The starting design was an antibody Fv modelled against a bacterial UPF0033 domain-containing protein, with its heavy chain over the target's loops and its light chain against a neighbouring helix. All structures and outcomes described here were predicted computationally, and none was measured in an experiment.

Target sequence: MAETVDARGLSCPQPVINAHKKMKETGSGTFEVLVDTATSRDNVTRMATREGWNAEVREEGEDILLVLKK

Starting design: VH: EVQLQQSGAELARPGASVKLSCKASGYDFTSSYMQWVKQRPGQGLEWIGAIRADSGITRYIQNFKGKATLTADKSSSTAYMQLSSLASEDSAVYYCARMRRITGEPHEDYWGQGTSVTVSS VL: DIVMTQSPASLSMAIGEKVTIRCITSTDIGNSLNWYQQKPGEPPKLLISEASKLQPGVPSRFSSSGYGTDFVFTIENMLSEDVADYYCLQDYDIPRTFGGGTKLEIK

A model of the two together, with the target as the first chain:
């Protein structure tokens, strides 16, 4: 099971910080980030792409799930 | 058949507090945000904040931190907003709303009927 | 906070005329811009989401376009039932913010 970083309810820049921290801990593989704003989706996605990770966006009710893979 | 039923009009003295309610039906209240909006007489709409009942996550616009406190009761599907230290500028109609954006689809957008708050000296 | 500058503040139009309302945002919000109609004594009603997508049941004489920071709302062939206040709302970031509104009246 992929691990999930729950960043819902957090203000900029905390969702990006938490996702980036997980990327450094993991190195490569697959993990998920859960956000609840369009700006968090876009900022995490942009950071992930810059770090060489692929990002897939899935909408789950009022949540936005980002699946990050490297 | 989504309905948001708001509590009745409030008349309050300066410095008092009031607690407004918004009872939801017709959707999954627990996993959804409830949003609150202020409208002063003859004025525009002002977003206050939002709460998600299952997690207790709250979001506020800066001007309402300390003024408004959002809570929710999952068992009764009811959201609450408490307004403290009331002043004349708090006299307004207050709406609760479900404003769910859905990428690529029609948004789910439902509003309560509004609650009038009047602060008088 | 994202500042929404809506214009004009008021507008008088004859039946059958074209209505144009603008909303300019202080930062790029992509297509995360919504248009609301509010009639006296009623809560706001969502007409258009994602800058251009009509909500179910909204007449096709309503439309909108734009992306980023500059958005335009249009009513073709104004009807008397279109007399209302109109607001833009961004839902790109928290806090969500409304434009100042446009009061639309019959000339």

Residues were numbered sequentially along each chain. Heavy-chain Arg52, Arg59 and Arg98 formed salt bridges with target Asp63, Asp36 and Glu62, respectively, while light-chain CDR-L3 lay against target Ala38, Thr39 and Asp42. Each variant was compared with the parent sequence, the best design up to that point, and replacements were carried forward only where stated.

The first variant changed light-chain Asp93, which rested against target Thr39, to Glu. The predicted effect was negative. Glu kept both the charge and the contact, so the interface offered no clear explanation.

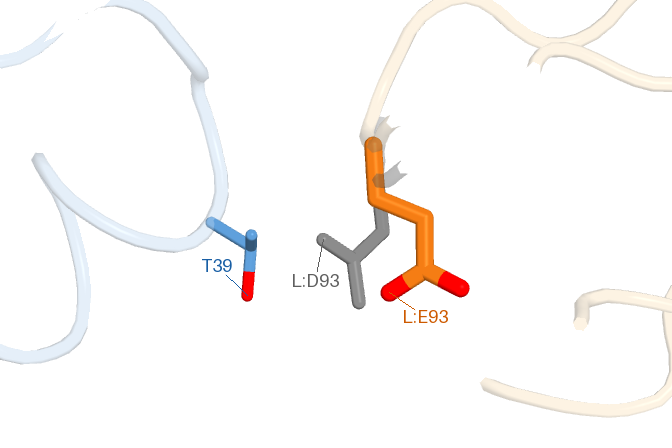
Light-chain Asp93 to Glu beside target Thr39, with the old side chain in gray, the new one in orange and the target in blue. Each close-up shows one of several predicted models, with close polar atoms joined by dashes; some don't hold up in repeat predictions, and the text doesn't count them.

Heavy-chain Ile57, in CDR-H2, lay across target Arg8 and Gly9 and was changed to Tyr. Computed binding went down. Tyr touched Arg8 but no longer Gly9, suggesting that the compact branched side chain fitted this loop better, although heavy-chain Thr103 gained some packing against target Glu59.

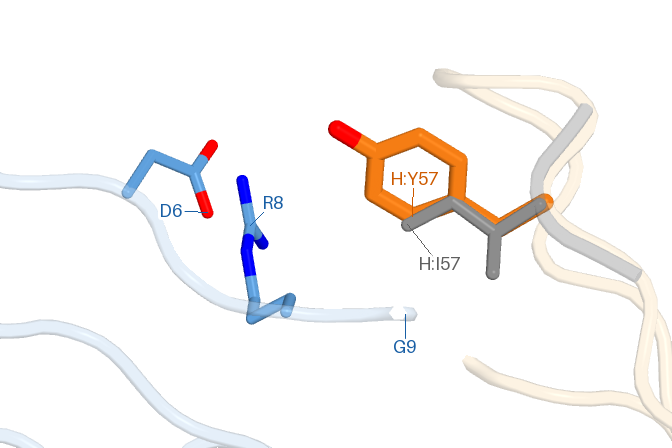
Heavy-chain Ile57 to Tyr, with target Asp6, Arg8 and Gly9.

Heavy-chain His107, a CDR-H3 residue without steady target contact, was changed to Tyr. Predicted affinity was lower. Tyr made no steady contact either, but heavy-chain Arg98 lost its salt bridge to target Glu62 and heavy-chain Thr103 lost a hydrogen bond to target Glu59, possibly through a change in loop shape.

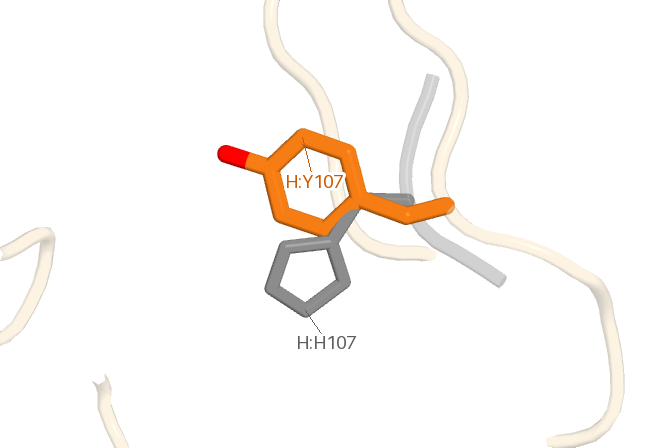
Heavy-chain His107 to Tyr, with no target residue close enough to be drawn.

Heavy-chain Thr103 hydrogen-bonded to target Glu59 through both backbone and side chain. Changing it to Ile was expected to hurt. Ile merely leaned on Glu59, and the likely cost was the hydroxyl group, a natural partner for a carboxylate.

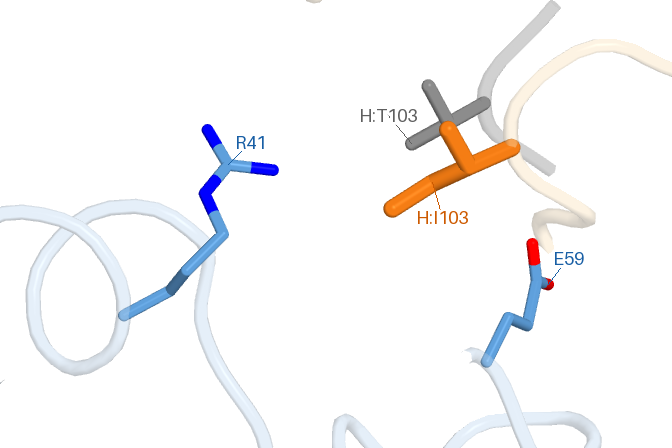
Heavy-chain Thr103 to Ile, with target Arg41 and Glu59.

Light-chain Tyr92 covered target Ala38, Thr39 and Asp42, with a main-chain hydrogen bond to Thr39 and a further hydrogen bond to Asp42. With Tyr92 changed to Arg, the variant was less likely to bind, by the model. Arg formed a salt bridge with Asp42 and main-chain bonds with Ala38 and Thr39, but packed only against Ala38 and approached target Arg41. Reduced coverage and charge repulsion probably outweighed the new ion pair.

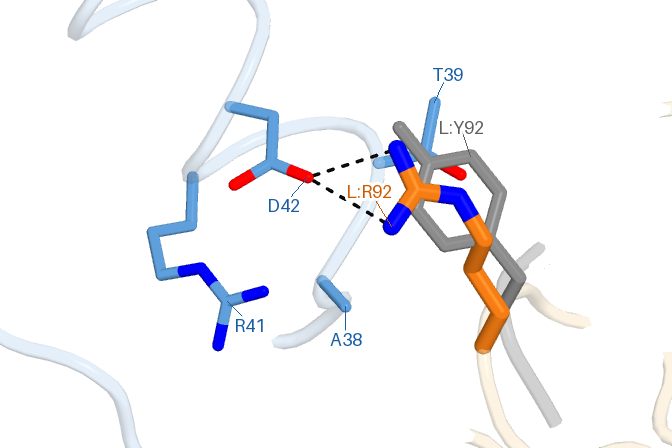
Light-chain Tyr92 to Arg, with target Ala38, Thr39, Arg41 and Asp42.

One variant combined heavy-chain Ser32 to Phe with heavy-chain Thr103 to Arg. The serine had grazed target Glu62, and the threonine had bonded to target Glu59. Computed binding went down. Phe settled against Glu62, and Arg paired with Glu59 but came near target Arg41. Heavy-chain Arg98 and Arg100 and light-chain Tyr92 all lost contacts, so the bulkier residues may have disturbed the fit, though their effects could not be separated.

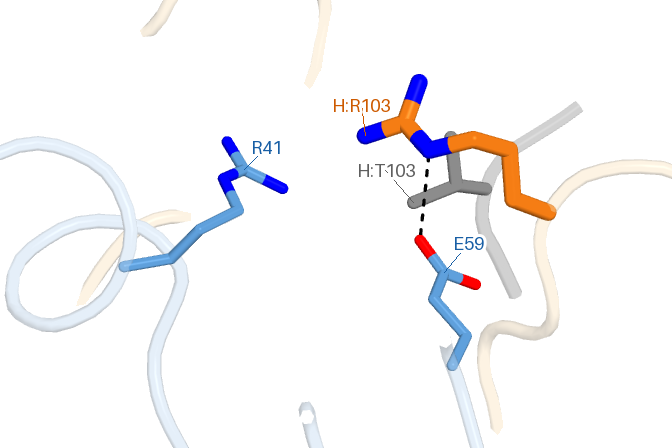
Heavy-chain Thr103 to Arg, with target Arg41 and Glu59.

Heavy-chain Arg100, lying against target Gly61 and Glu62, was changed to Tyr, together with light-chain Asp93, beside target Thr39, to Ser. The predicted effect was strongly negative. The antibody could no longer be placed reliably on the target, leaving no contacts to interpret and no way to assign the loss to either replacement.

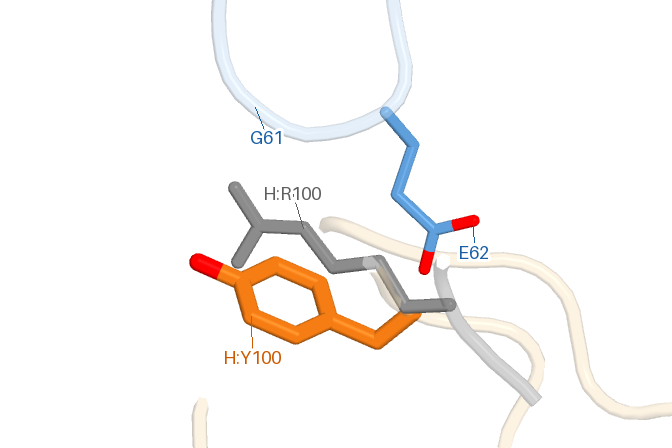
Heavy-chain Arg100 to Tyr, with the variant laid onto the earlier pose beside target Gly61 and Glu62.

Heavy-chain Tyr33, in CDR-H1, hydrogen-bonded to target Asp36 and met target Glu62 through packing and a backbone hydrogen bond. It was changed to Val, along with heavy-chain Arg100 to Asn. Predicted affinity was about the same. The antibody shifted, with Val still against Glu62 and Asn only brushing target Gly61 and Glu62. The bonds of Tyr33 were lost, as were some from heavy-chain Arg98 and Thr103 and light-chain Tyr92. New hydrogen bonds may have compensated, including those from heavy-chain Arg52 and Arg59 to the target backbone at Glu62 and Leu10.

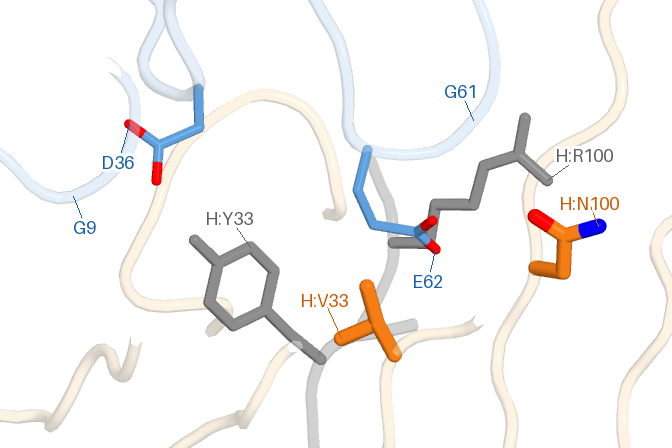
Heavy-chain Tyr33 to Val and Arg100 to Asn, with target Gly9, Asp36, Gly61 and Glu62.

The same heavy-chain positions, both adjoining target Glu62, were next changed as Tyr33 to Asn and Arg100 to His. Computed binding was essentially unchanged. The pose moved again, with Asn against target Glu62 and His against Gly61. Similar bonds were lost, while heavy-chain Arg59 and Arg101 reached the target backbone at Leu10 and Gly61. Smaller residues at this pair of positions thus seemed to permit an alternative fit.

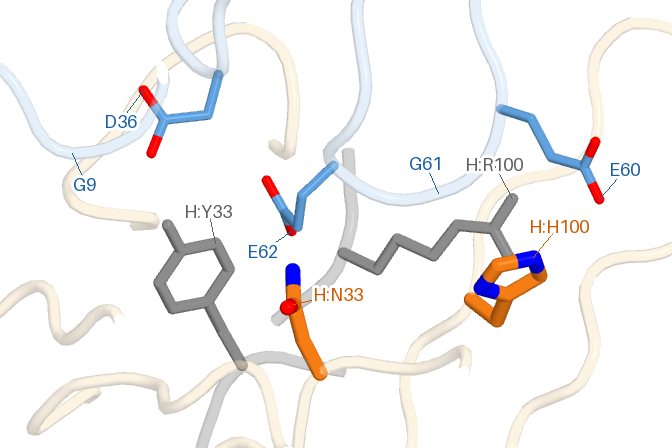
Heavy-chain Tyr33 to Asn and Arg100 to His, with target Gly9, Asp36, Glu60, Gly61 and Glu62.

Heavy-chain His107, which had no steady target contact, was changed to Pro, and light-chain Ser32, which skimmed target Ala38, to Asn. The predicted effect was positive, and this variant became the parent sequence. Neither residue gained a contact. Instead, heavy-chain Arg101 moved against target Gly61 and Glu62 and formed a salt bridge with Glu62, taking over from heavy-chain Arg98 and Arg100. Proline restricts the backbone and may have reshaped CDR-H3, but neither replacement was tested alone.

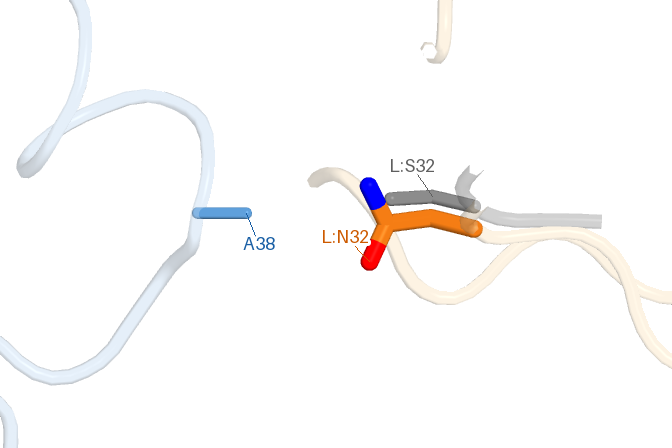
Light-chain Ser32 to Asn, with target Ala38.

Heavy-chain Arg59, which lay on target Gly9 and paired with Asp36, was changed to Trp. Predicted affinity was much lower. Trp covered Gly9 and Leu10 but could not form the salt bridge, and heavy-chain Arg101 and Thr103 lost contacts with the target loop around Gly61. A rigid, uncharged ring appeared to be a poor substitute for the flexible cation.

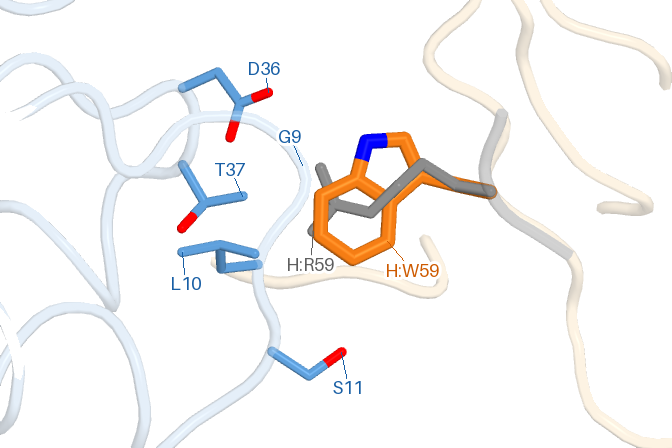
Heavy-chain Arg59 to Trp, with target Gly9, Leu10, Ser11, Asp36 and Thr37.

Heavy-chain Ser32, at the edge of target Glu62, was changed to Gln, while heavy-chain Arg59, the partner of target Gly9 and Asp36, was changed to Gly. The variant was far less likely to bind, by the model, and no dependable pose emerged. Given the Trp result, removal of the arginine was a plausible cause, although Gln may have contributed.

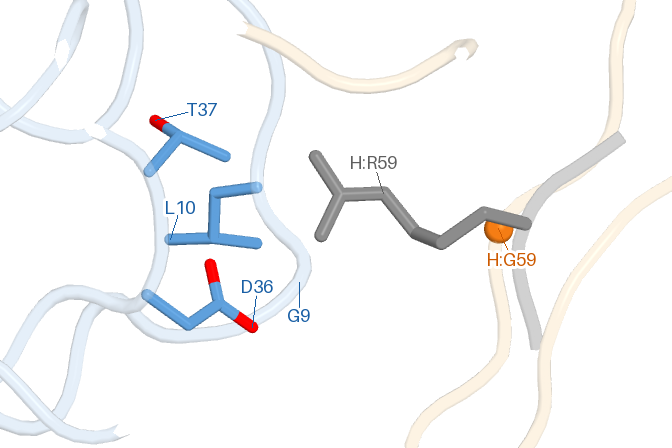
Heavy-chain Arg59 to Gly, with target Gly9, Leu10, Asp36 and Thr37.

Heavy-chain Ser55, in CDR-H2, had no lasting contact with the target and was changed to Pro. Computed binding went up, and the replacement was retained. Pro rested against target Arg8, and heavy-chain Arg52 gained packing on target Glu62. Added contact and a stiffer loop may explain the gain, which came despite loss of the salt bridge between heavy-chain Arg59 and target Asp36.

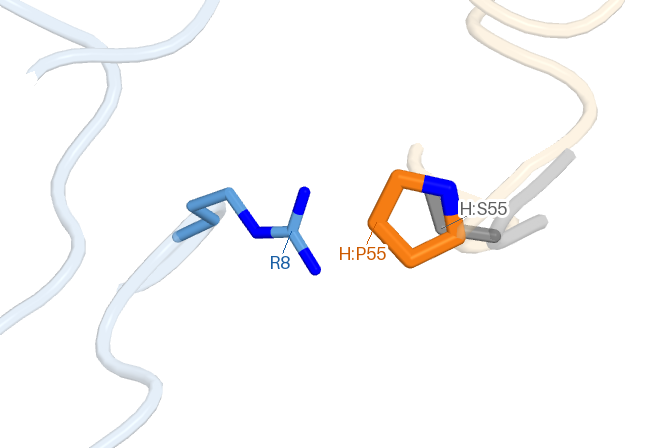
Heavy-chain Ser55 to Pro, with target Arg8.

Light-chain Ile94, which touched target Thr37, was changed to Tyr. This was expected to help, and it entered the parent sequence. Tyr kept the Thr37 contact, and heavy-chain Arg59 regained its salt bridge to target Asp36. The ring may have filled this space better and helped to position the arginine.

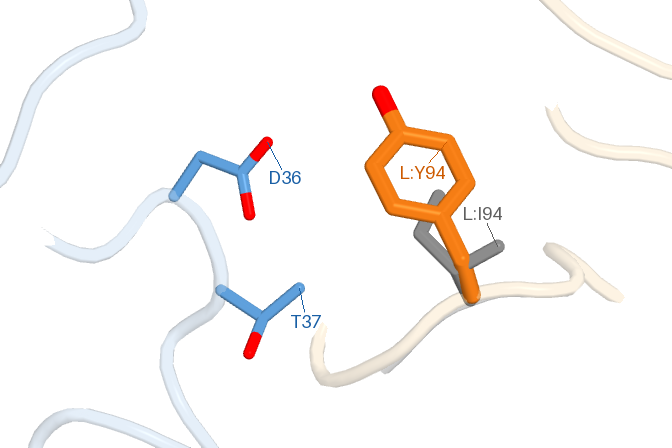
Light-chain Ile94 to Tyr, with target Asp36 and Thr37.

Light-chain Tyr94, now against target Thr37, was changed in turn to Arg. The predicted effect was negative. Arg left Thr37 and engaged target Asp36 through a salt bridge and a hydrogen bond to its backbone, while heavy-chain Arg59 lost its own bridge. The arginines apparently competed for the same carboxylate.

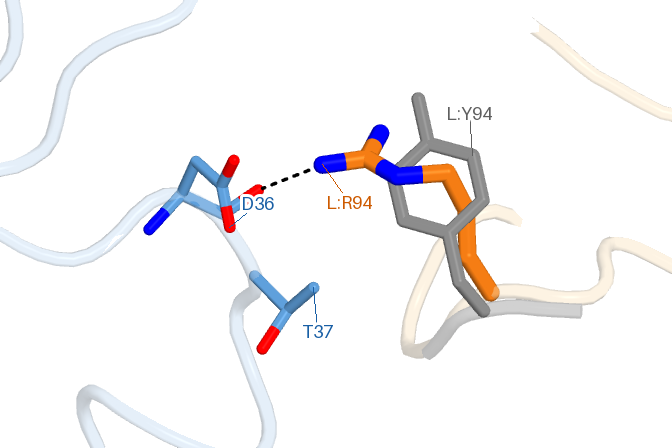
Light-chain Tyr94 to Arg, with target Asp36 and Thr37.

Heavy-chain Ser32, in marginal contact with target Glu62, was changed to Asn. Predicted affinity stayed about level. Asn remained equally peripheral, consistent with a position that contributed little when its side chain was small and polar.

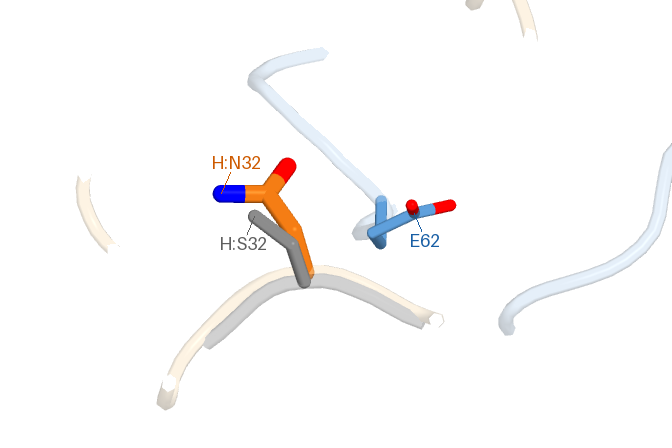
Heavy-chain Ser32 to Asn, with target Glu62.

Heavy-chain Ile102, which only just reached target Glu59, was changed to Lys. The predicted effect was neutral. Lys lay near target Arg41 and formed no salt bridge with Glu59. The like charges seemed to cost little, perhaps because the side chain could move in solvent.

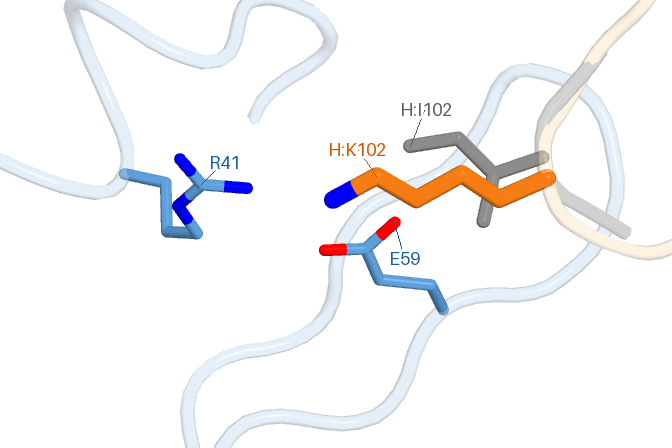
Heavy-chain Ile102 to Lys, with target Arg41 and Glu59.

Heavy-chain Tyr33, which spanned target Asp36 and Glu62, was changed to Arg. Computed binding went down sharply. Arg formed a salt bridge and hydrogen bonds with Glu62 but did not bond to Asp36, and heavy-chain Arg52 and Arg101 lost their packing on the loop containing Glu62. Val and Asn had also given up the Asp36 bond and were tolerated in paired variants of an earlier parent sequence, so crowding by another long cation was the likelier cause.

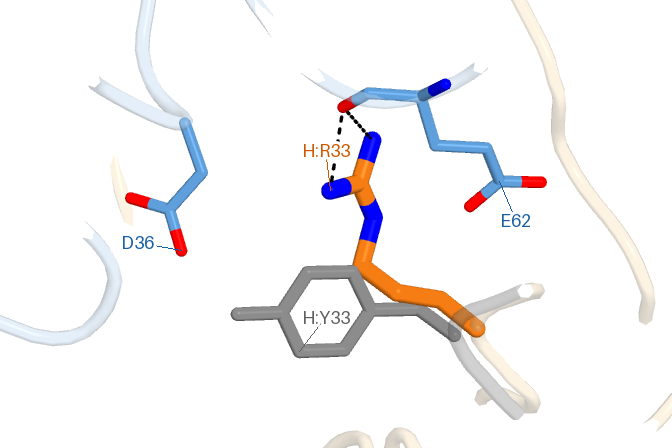
Heavy-chain Tyr33 to Arg, with target Asp36 and Glu62.

The best design overall carried heavy-chain Ser55 to Pro and His107 to Pro, with light-chain Ser32 to Asn and Ile94 to Tyr. Its predicted affinity was much higher than that of the starting design, and its interface was modelled with confidence.

Final design: VH: EVQLQQSGAELARPGASVKLSCKASGYDFTSSYMQWVKQRPGQGLEWIGAIRADPGITRYIQNFKGKATLTADKSSSTAYMQLSSLASEDSAVYYCARMRRITGEPPEDYWGQGTSVTVSS VL: DIVMTQSPASLSMAIGEKVTIRCITSTDIGNNLNWYQQKPGEPPKLLISEASKLQPGVPSRFSSSGYGTDFVFTIENMLSEDVADYYCLQDYDYPRTFGGGTKLEIK

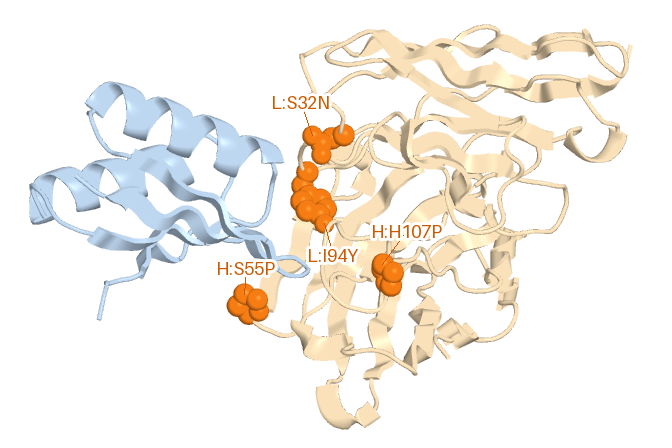
The final complex, with the target in pale blue, the antibody in pale orange and side chains that differ from the start as orange spheres.

The predictions favored a binder that met the target's acidic loops with a few well-placed arginines: heavy-chain Arg59 at target Asp36, heavy-chain Arg52 at target Asp63 and heavy-chain Arg101 along target Gly61 and Glu62. Heavy-chain Tyr33 linked target Asp36 and Glu62, although smaller residues were tolerated when heavy-chain Arg100 also changed. Small, polar heavy-chain Thr103 suited the target backbone from Glu59 to Gly61, and compact, nonpolar heavy-chain Pro55 and Ile57 suited the loop at target Arg8 and Gly9. On the light chain, the model preferred tyrosines at positions 92 and 94, covering target Thr37 to Thr39 and Asp42, with Asp rather than Glu between them. Heavy-chain Pro107 and light-chain Asn32 were supported only as a pair. The predictions argued against removing heavy-chain Arg59, placing a bulky ring at heavy-chain position 57, or exchanging interface tyrosines for arginines, whose new salt bridges came at the expense of existing contacts.